The starting design was an antibody Fv with no reliably modelled position on its target, the bacterial molybdopterin synthase sulfur carrier subunit. All structures and binding effects described here were computed, not measured.

Target: MWVKVKFFASLRELMNRADARVELPEGGSVEDVWLAASDGREKPANVLAAVNMEYVDFSAPVRDGDEVAFFPPVTGG

Starting design: VH: EVKLQESGGGLVQPGGSLKLSCATSGFTFDDYTMYWVRQTPEKRLEWVAYIWNYGLGDYYPDTVKGRFTISRDNAKNTLYLQMSRLKSEDTAMYYCAREEIGRGLDYWGQGTTVTVSS VL: DIVLTQSPSSLSASLGDTITITCHASQNVGSFLSWYQQKPGNIPKLLIYKASNLYTGVPSRFSGSGSGTGFTLTISSLQPEDIATYYCQQLEGRSRTFGGGTKLEIK

This is the structural model for those sequences.
Amino acid sequence: MWVKVKFFASLRELMNRADARVELPEGGSVEDVWLAASDGREKPANVLAAVNMEYVDFSAPVRDGDEVAFFPPVTGG
Amino acid sequence: EVKLQESGGGLVQPGGSLKLSCATSGFTFDDYTMYWVRQTPEKRLEWVAYIWNYGLGDYYPDTVKGRFTISRDNAKNTLYLQMSRLKSEDTAMYYCAREEIGRGLDYWGQGTTVTVSS
Amino acid sequence: DIVLTQSPSSLSASLGDTITITCHASQNVGSFLSWYQQKPGNIPKLLIYKASNLYTGVPSRFSGSGSGTGFTLTISSLQPEDIATYYCQQLEGRSRTFGGGTKLEIK
Repeated sequence: MWVKVKFFASLRELMNRADARVELPEGGSVEDVWLAASDGREKPANVLAAVNMEYVDFSAPVRDGDEVAFFPPVTGG
Repeated sequence: EVKLQESGGGLVQPGGSLKLSCATSGFTFDDYTMYWVRQTPEKRLEWVAYIWNYGLGDYYPDTVKGRFTISRDNAKNTLYLQMSRLKSEDTAMYYCAREEIGRGLDYWGQGTTVTVSS
Repeated sequence: DIVLTQSPSSLSASLGDTITITCHASQNVGSFLSWYQQKPGNIPKLLIYKASNLYTGVPSRFSGSGSGTGFTLTISSLQPEDIATYYCQQLEGRSRTFGGGTKLEIK
């Protein structure tokens, strides 16, 4: 399956890109998407995810054509 | 200092239109999901629209869907609400608000009043 | 849409009391529930996020609990400045529904 990925705020700098398109086996989770899009980087604490603009945990399933967004922790202000 | 300031409210007749603005400063506007929330004369709070950071998507309850449009201009740090086909039940104080991701609305403006009266 | 039902709709209590306000969701909202305080004549203020976390600067006499469909806001040692209307809000899925409010008066 193909999934669109977007990185926001400081994650863009960490990942050295704002977006990606990743291919995964069917039945993958948001965590699998993170690993594929980050080249296996362990996710930072408190990173939030959304699938098609709904907040989800990292165990949530992902389907072909979904858009997955990752948001870093906000440090106030 | 985080600041949000709404403007554009007023008195309109049913079927009329208004455009609300919310000028923001003191935070990286692009990074936040932004909201319009209204408070009715009966003091109920109702979400009206929200728009994800970077303009990723916008959502509405059925009560206003098709009549209201939220938009944001990230270069000007400004949020907008275009309201059309206004009804008397749209009479309320309209607040602009910022969501800290997944946590709730941590900063609110002072509001702008919209009165729809025949 | 997810409906949030607050109980009671109004409440009168004495200084120093402990009170509880409930919020019931018509569907499971996980922990994505926040509480707001609105003092008379003022704008709403975030008190509690993700069911049980105090927002910055909120006194520790406020606490939240619950998950799924049932949530509680507890205010201990009531103070005069706690006169307000309290609202819950869910952030599950795409809707952002508020509860109907609970008006707290102190006698």

Residues are numbered sequentially along each chain.

## Design 1: light-chain R94P

The swap replaced Arg94 in CDR-L3, which had no defined contacts. All told, the variant was predicted to bind more weakly and was dropped. No clear pose emerged to explain why.

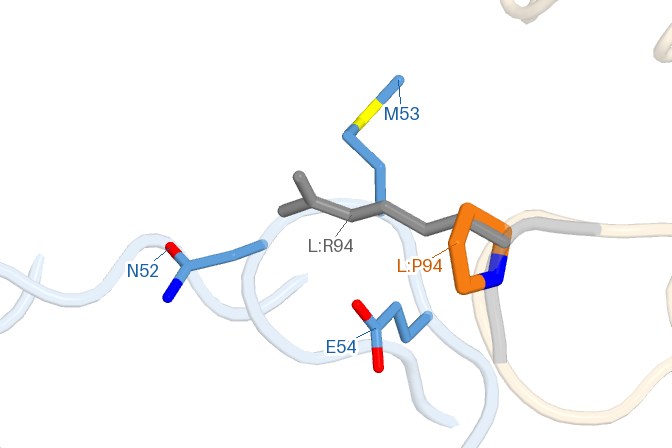
Light-chain R94P with target Asn52, Met53 and Glu54 (old side chain gray, new orange, target blue). Throughout, dashed lines are the polar contacts of just the one model drawn; the text follows the consensus of the predictions, so the two can differ.

## Design 2: heavy-chain R103H

Arg103 in CDR-H3 likewise had no assignable partners. In the prediction, histidine seemed to leave complex formation about unaffected. Placement remained uncertain, and arginine stayed.

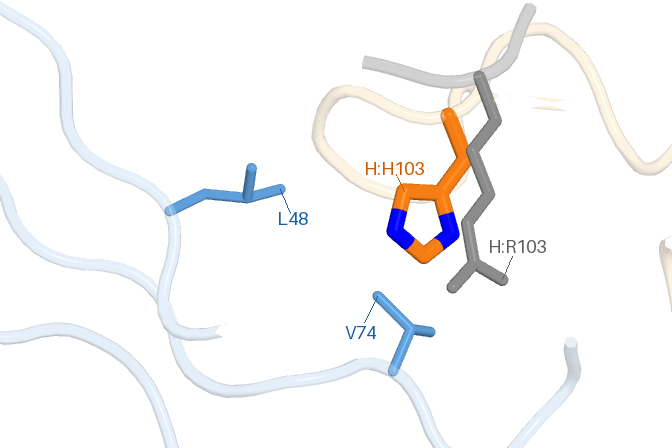
Heavy-chain R103H with target Leu48 and Val74.

## Design 3: heavy-chain I101K

Ile101 in CDR-H3 also lacked defined contacts. For predicted binding, lysine was detrimental and was not kept. Without a settled pose, the cause was unclear.

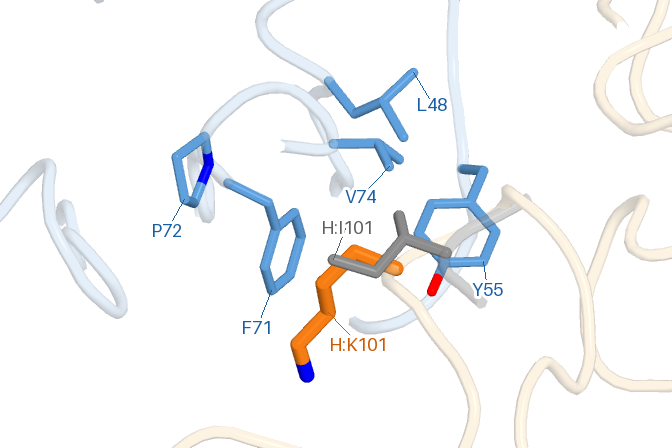
Heavy-chain I101K with target Leu48, Phe71 and Val74.

## Design 4: heavy-chain N53P

Asn53 in CDR-H2 had no established partners. Proline rendered the modelled Fv stickier toward the target, and this became the working design. A defined pose appeared, with Pro53 against target Phe8. Proline's ring may have stiffened the loop while offering a nonpolar face.

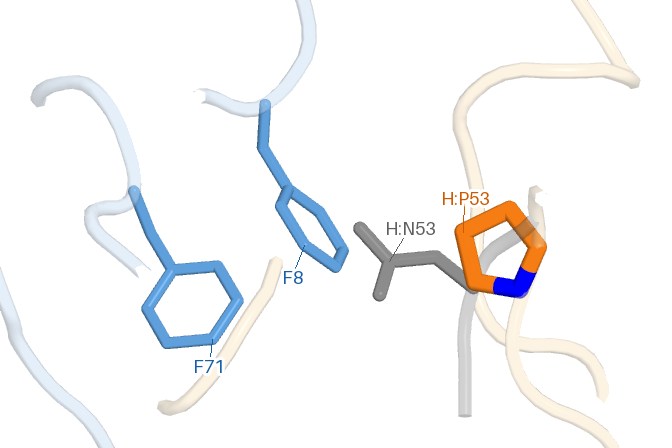
Heavy-chain N53P with target Phe8 and Phe71.

## Design 5: heavy-chain P53W and R103A

Pro53 touched target Phe8, while Arg103 hydrogen-bonded to the backbone of target Asn46 and Pro72 and lay against Leu48, Pro73 and Val74. The variant was predicted to bind far more weakly and was discarded. The pose became uncertain, and either swap could have been responsible.

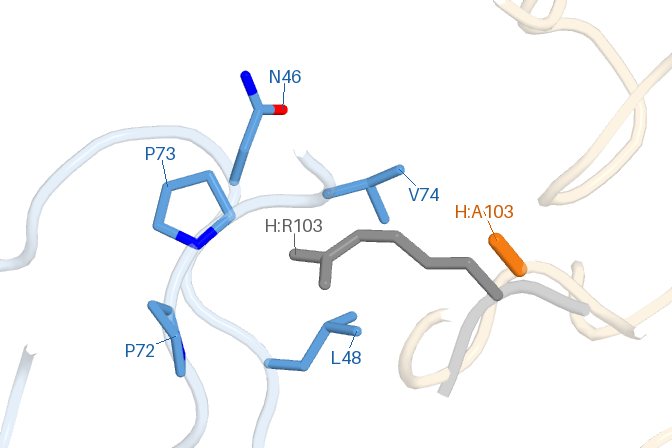
Heavy-chain R103A with target Asn46, Leu48 and Pro72.

## Design 6: light-chain F32V

Phe32 in CDR-L1 rested on target Tyr55 and Val56. Relative to the working design, valine was predicted to strongly disfavor complex formation, so phenylalanine stayed. The defined pose vanished, perhaps because valine was too short to reach that patch.

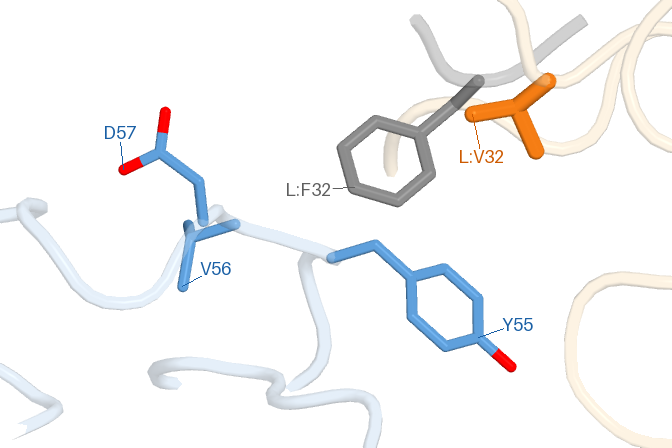
Light-chain F32V with target Tyr55 and Val56.

## Design 7: heavy-chain P53A

This swap removed the proline lying against target Phe8. Alanine was detrimental to computed binding and was rejected. The Fv again lacked a dependable placement, suggesting that proline's ring mattered more than small size.

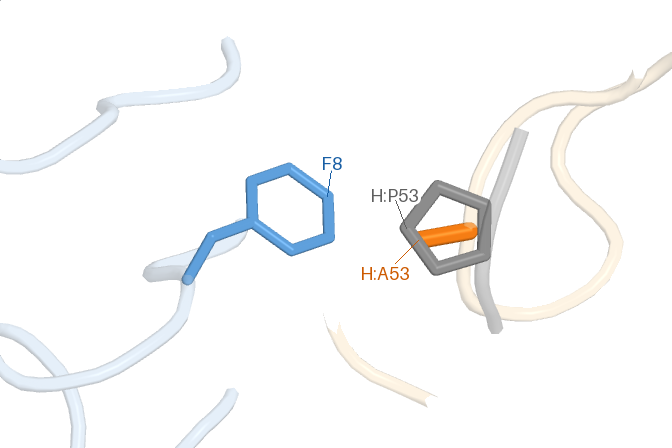
Heavy-chain P53A with target Phe8.

## Design 8: light-chain E92K

Glu92 in CDR-L3 sat near target Glu54, another negative charge. Lysine made the Fv stickier in the prediction and was carried forward. It hydrogen-bonded to the backbone of target Tyr55, although light-chain Leu91 lost its packing on that residue. The new bond and relief of repulsion probably both helped.

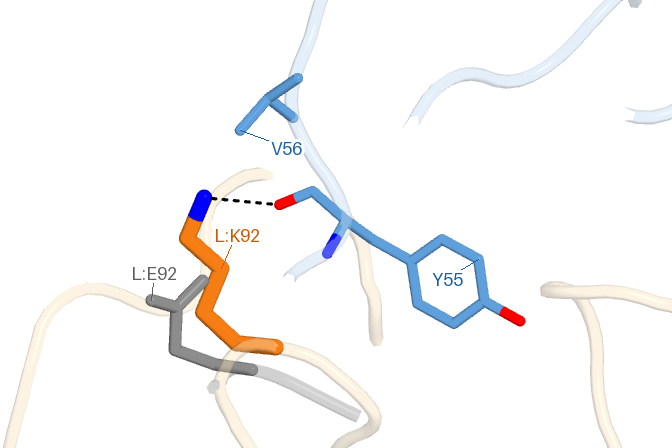
Light-chain E92K with target Tyr55 and Val56.

## Design 9: heavy-chain D31H and W52I, light-chain K92Y

Asp31 in CDR-H1 touched target Ala9, Trp52 in CDR-H2 spanned target Phe8, Met53, Tyr55 and Phe71, and Lys92 bonded to the target backbone. Overall, the variant was expected to bind far more weakly and was dropped. No reliable pose remained. Losing tryptophan's broad surface was a plausible cause, though not isolated.

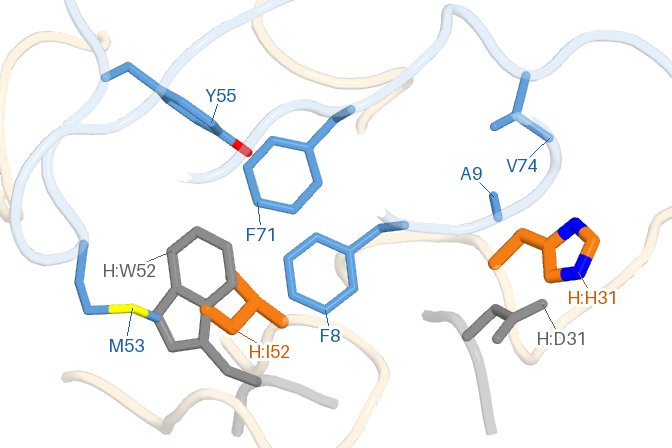
Heavy-chain W52I and D31H with target Phe8, Ala9, Met53 and Phe71.

## Design 10: heavy-chain R103W, light-chain L91V and R96F

Arg103 bonded to the backbone of target Asn46 and Pro72, while Leu91 and Arg96 in CDR-L3 only grazed target Tyr55. Together, the swaps seemed to strongly disfavor the modelled complex and were rejected. Placement became unreliable, possibly through loss of Arg103's hydrogen bonds, although the light-chain swaps could have contributed.

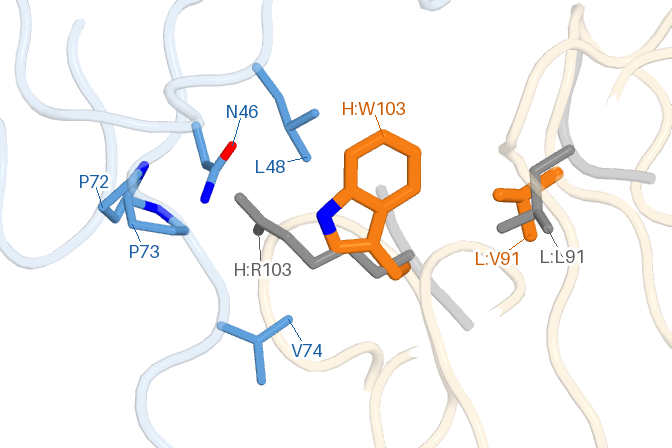
Heavy-chain R103W and light-chain L91V with target Asn46, Leu48 and Pro72.

## Design 11: heavy-chain Y54D, light-chain F32R and L91T

Tyr54 in CDR-H2 touched target Phe8 and Arg12 and bonded to the Ala9 backbone. Phe32 covered target Tyr55 and Val56, and Leu91 brushed Tyr55. For predicted binding, the combination was detrimental and was set aside.

The Fv shifted, with heavy-chain Asp54 and Asp31 forming salt bridges to target Lys6 and Arg12, respectively. Light-chain Arg32 still met target Tyr55, but heavy-chain Trp52 left it, and heavy-chain Leu56 left target Phe8 and Met53. The charge pairs apparently did not repay the lost packing.

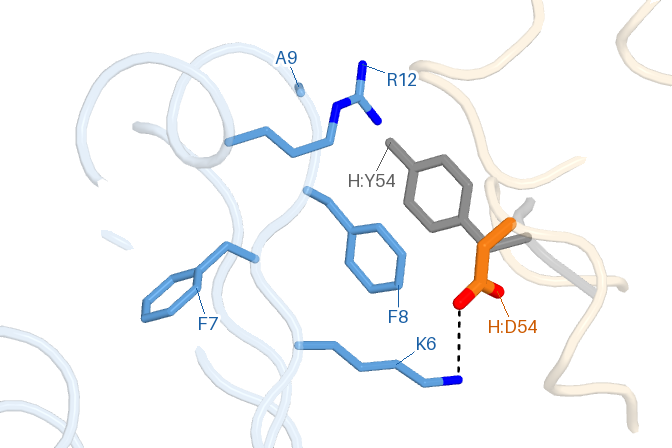
Heavy-chain Y54D with target Lys6, Phe8 and Arg12.

## Design 12: heavy-chain L56A, light-chain R94P and R96K

Leu56 in CDR-H2 touched target Lys6, Phe8 and Met53. Arg94 bonded to the backbone of target Asn52 and paired with Glu54, while Arg96 grazed target Tyr55. The swaps rendered the modelled Fv stickier, and all entered the working design.

Ala56 made a backbone hydrogen bond to target Lys6, Pro94 met target Met53, and Lys96 remained peripheral. Heavy-chain Tyr50 reached target Met53, and heavy-chain Trp52 exchanged target Tyr55 for Ala50 and Ala69. Smaller side chains may have allowed closer seating. R94P alone had hurt the starting design, so either its effect depended on context or its companions outweighed it.

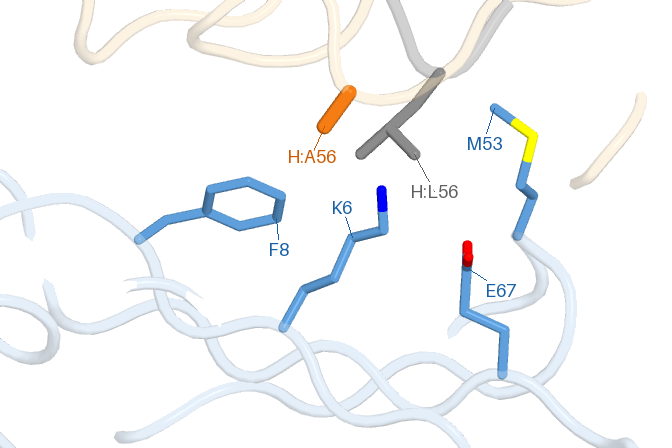
Heavy-chain L56A with target Lys6, Phe8 and Met53.

## Design 13: heavy-chain Y32F and Y50R

Tyr32 in CDR-H1 lay on target Val74, and Tyr50 in CDR-H2 on target Met53. All told, predicted binding was far weaker, and both tyrosines stayed. Phe32 merely skimmed target Thr75, Arg50 scarcely reached target Met53, and heavy-chain Ala56 lost its hydrogen bond. Looser packing at either site could explain the decline.

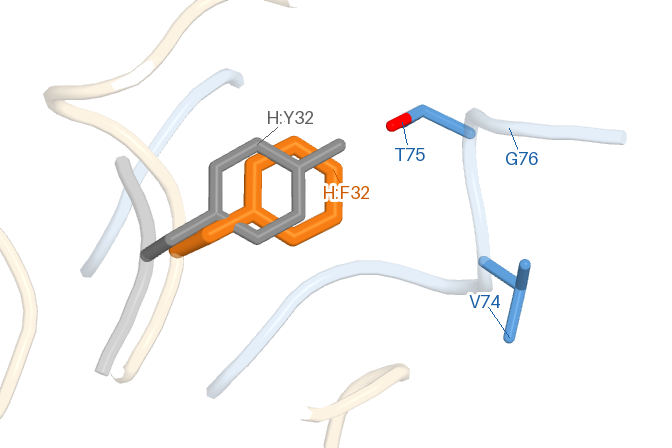
Heavy-chain Y32F with target Val74 and Thr75.

## Design 14: light-chain G93S

Gly93 in CDR-L3 lightly touched target Met53 and Glu54. Relative to the working design, serine was predicted to disfavor complex formation and was dropped. It only brushed Glu54, and although neighbors gained packing, heavy-chain Ala56 lost its bond to target Lys6. The loop may have needed glycine's backbone freedom.

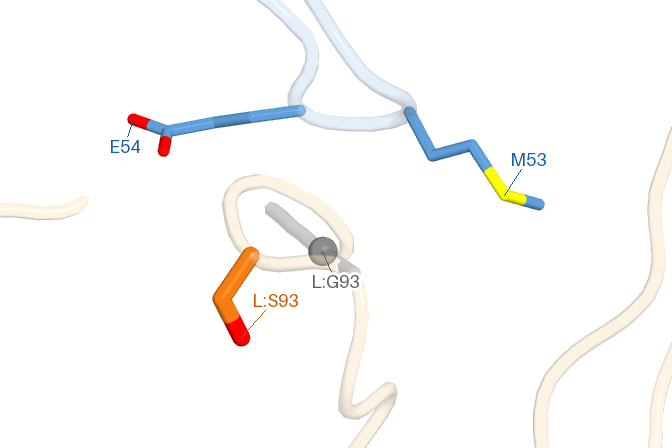
Light-chain G93S with target Met53 and Glu54.

## Design 15: light-chain P94N

Pro94 rested on target Met53. For modelled binding, asparagine was detrimental, so proline stayed. Asn94 kept that contact, while light-chain Lys92 moved its packing from target Glu54 to Tyr55. These small changes did not clearly explain the result.

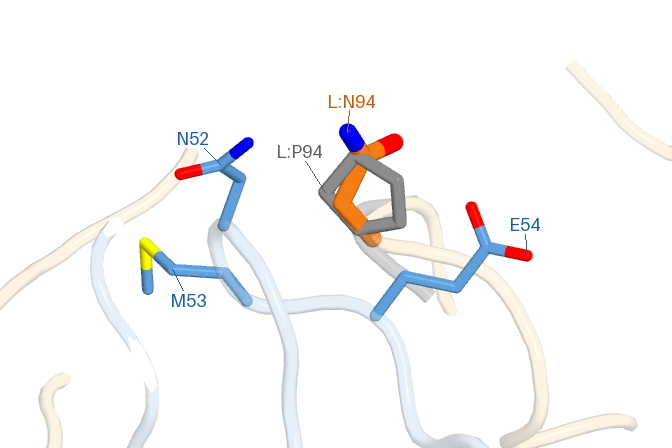
Light-chain P94N with target Asn52, Met53 and Glu54.

## Design 16: heavy-chain D31F and I101V

Asp31 touched target Ala9, and Ile101 lay against target Leu48, Phe71 and Val74. The pair made the Fv stickier in the prediction and was kept. Phe31 retained target Ala9, Val101 retained target Leu48 and Phe71, and heavy-chain Tyr54 regained a bond to the Ala9 backbone lost in design 12. A nonpolar partner may suit that alanine better, but neither swap was tested alone.

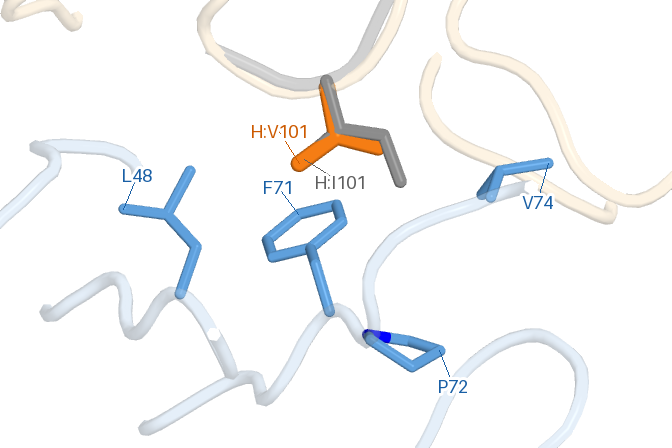
Heavy-chain I101V with target Leu48, Phe71 and Val74.

## Final design and target preferences

Design 16 was the best overall, with a confidently modelled interface and far better predicted binding than the start. It carried heavy-chain D31F, N53P, L56A and I101V, and light-chain E92K, R94P and R96K.

Final design: VH: EVKLQESGGGLVQPGGSLKLSCATSGFTFDFYTMYWVRQTPEKRLEWVAYIWPYGAGDYYPDTVKGRFTISRDNAKNTLYLQMSRLKSEDTAMYYCAREEVGRGLDYWGQGTTVTVSS VL: DIVLTQSPSSLSASLGDTITITCHASQNVGSFLSWYQQKPGNIPKLLIYKASNLYTGVPSRFSGSGSGTGFTLTISSLQPEDIATYYCQQLKGPSKTFGGGTKLEIK

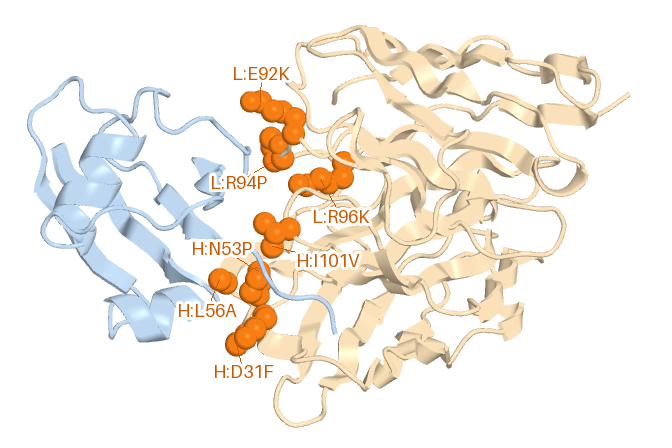
The final complex, with the target pale blue, the binder pale orange and side chains differing from the start as orange spheres.

The predictions favored aromatic and compact nonpolar residues over target Phe8, Met53 and Phe71. Heavy-chain Trp52 was central, supported by Tyr50, Tyr54, a rigid Pro53 and a small Ala56. Heavy-chain Phe31, Tyr32 and Val101 extended the packing to target Ala9, Val74 and Leu48.

Along target Met53 to Tyr55, they favored a light chain with an aromatic ring at 32, lysine at 92, glycine at 93 and, in this setting, proline at 94. In the final model, light-chain Lys92 formed a salt bridge with target Glu54, and heavy-chain Glu99 hydrogen-bonded to target Tyr55.

The predictions argued against a negative charge at light-chain 92, replacing either proline, or exchanging interface aromatics for smaller or charged residues, although most evidence on the aromatics came from combined swaps.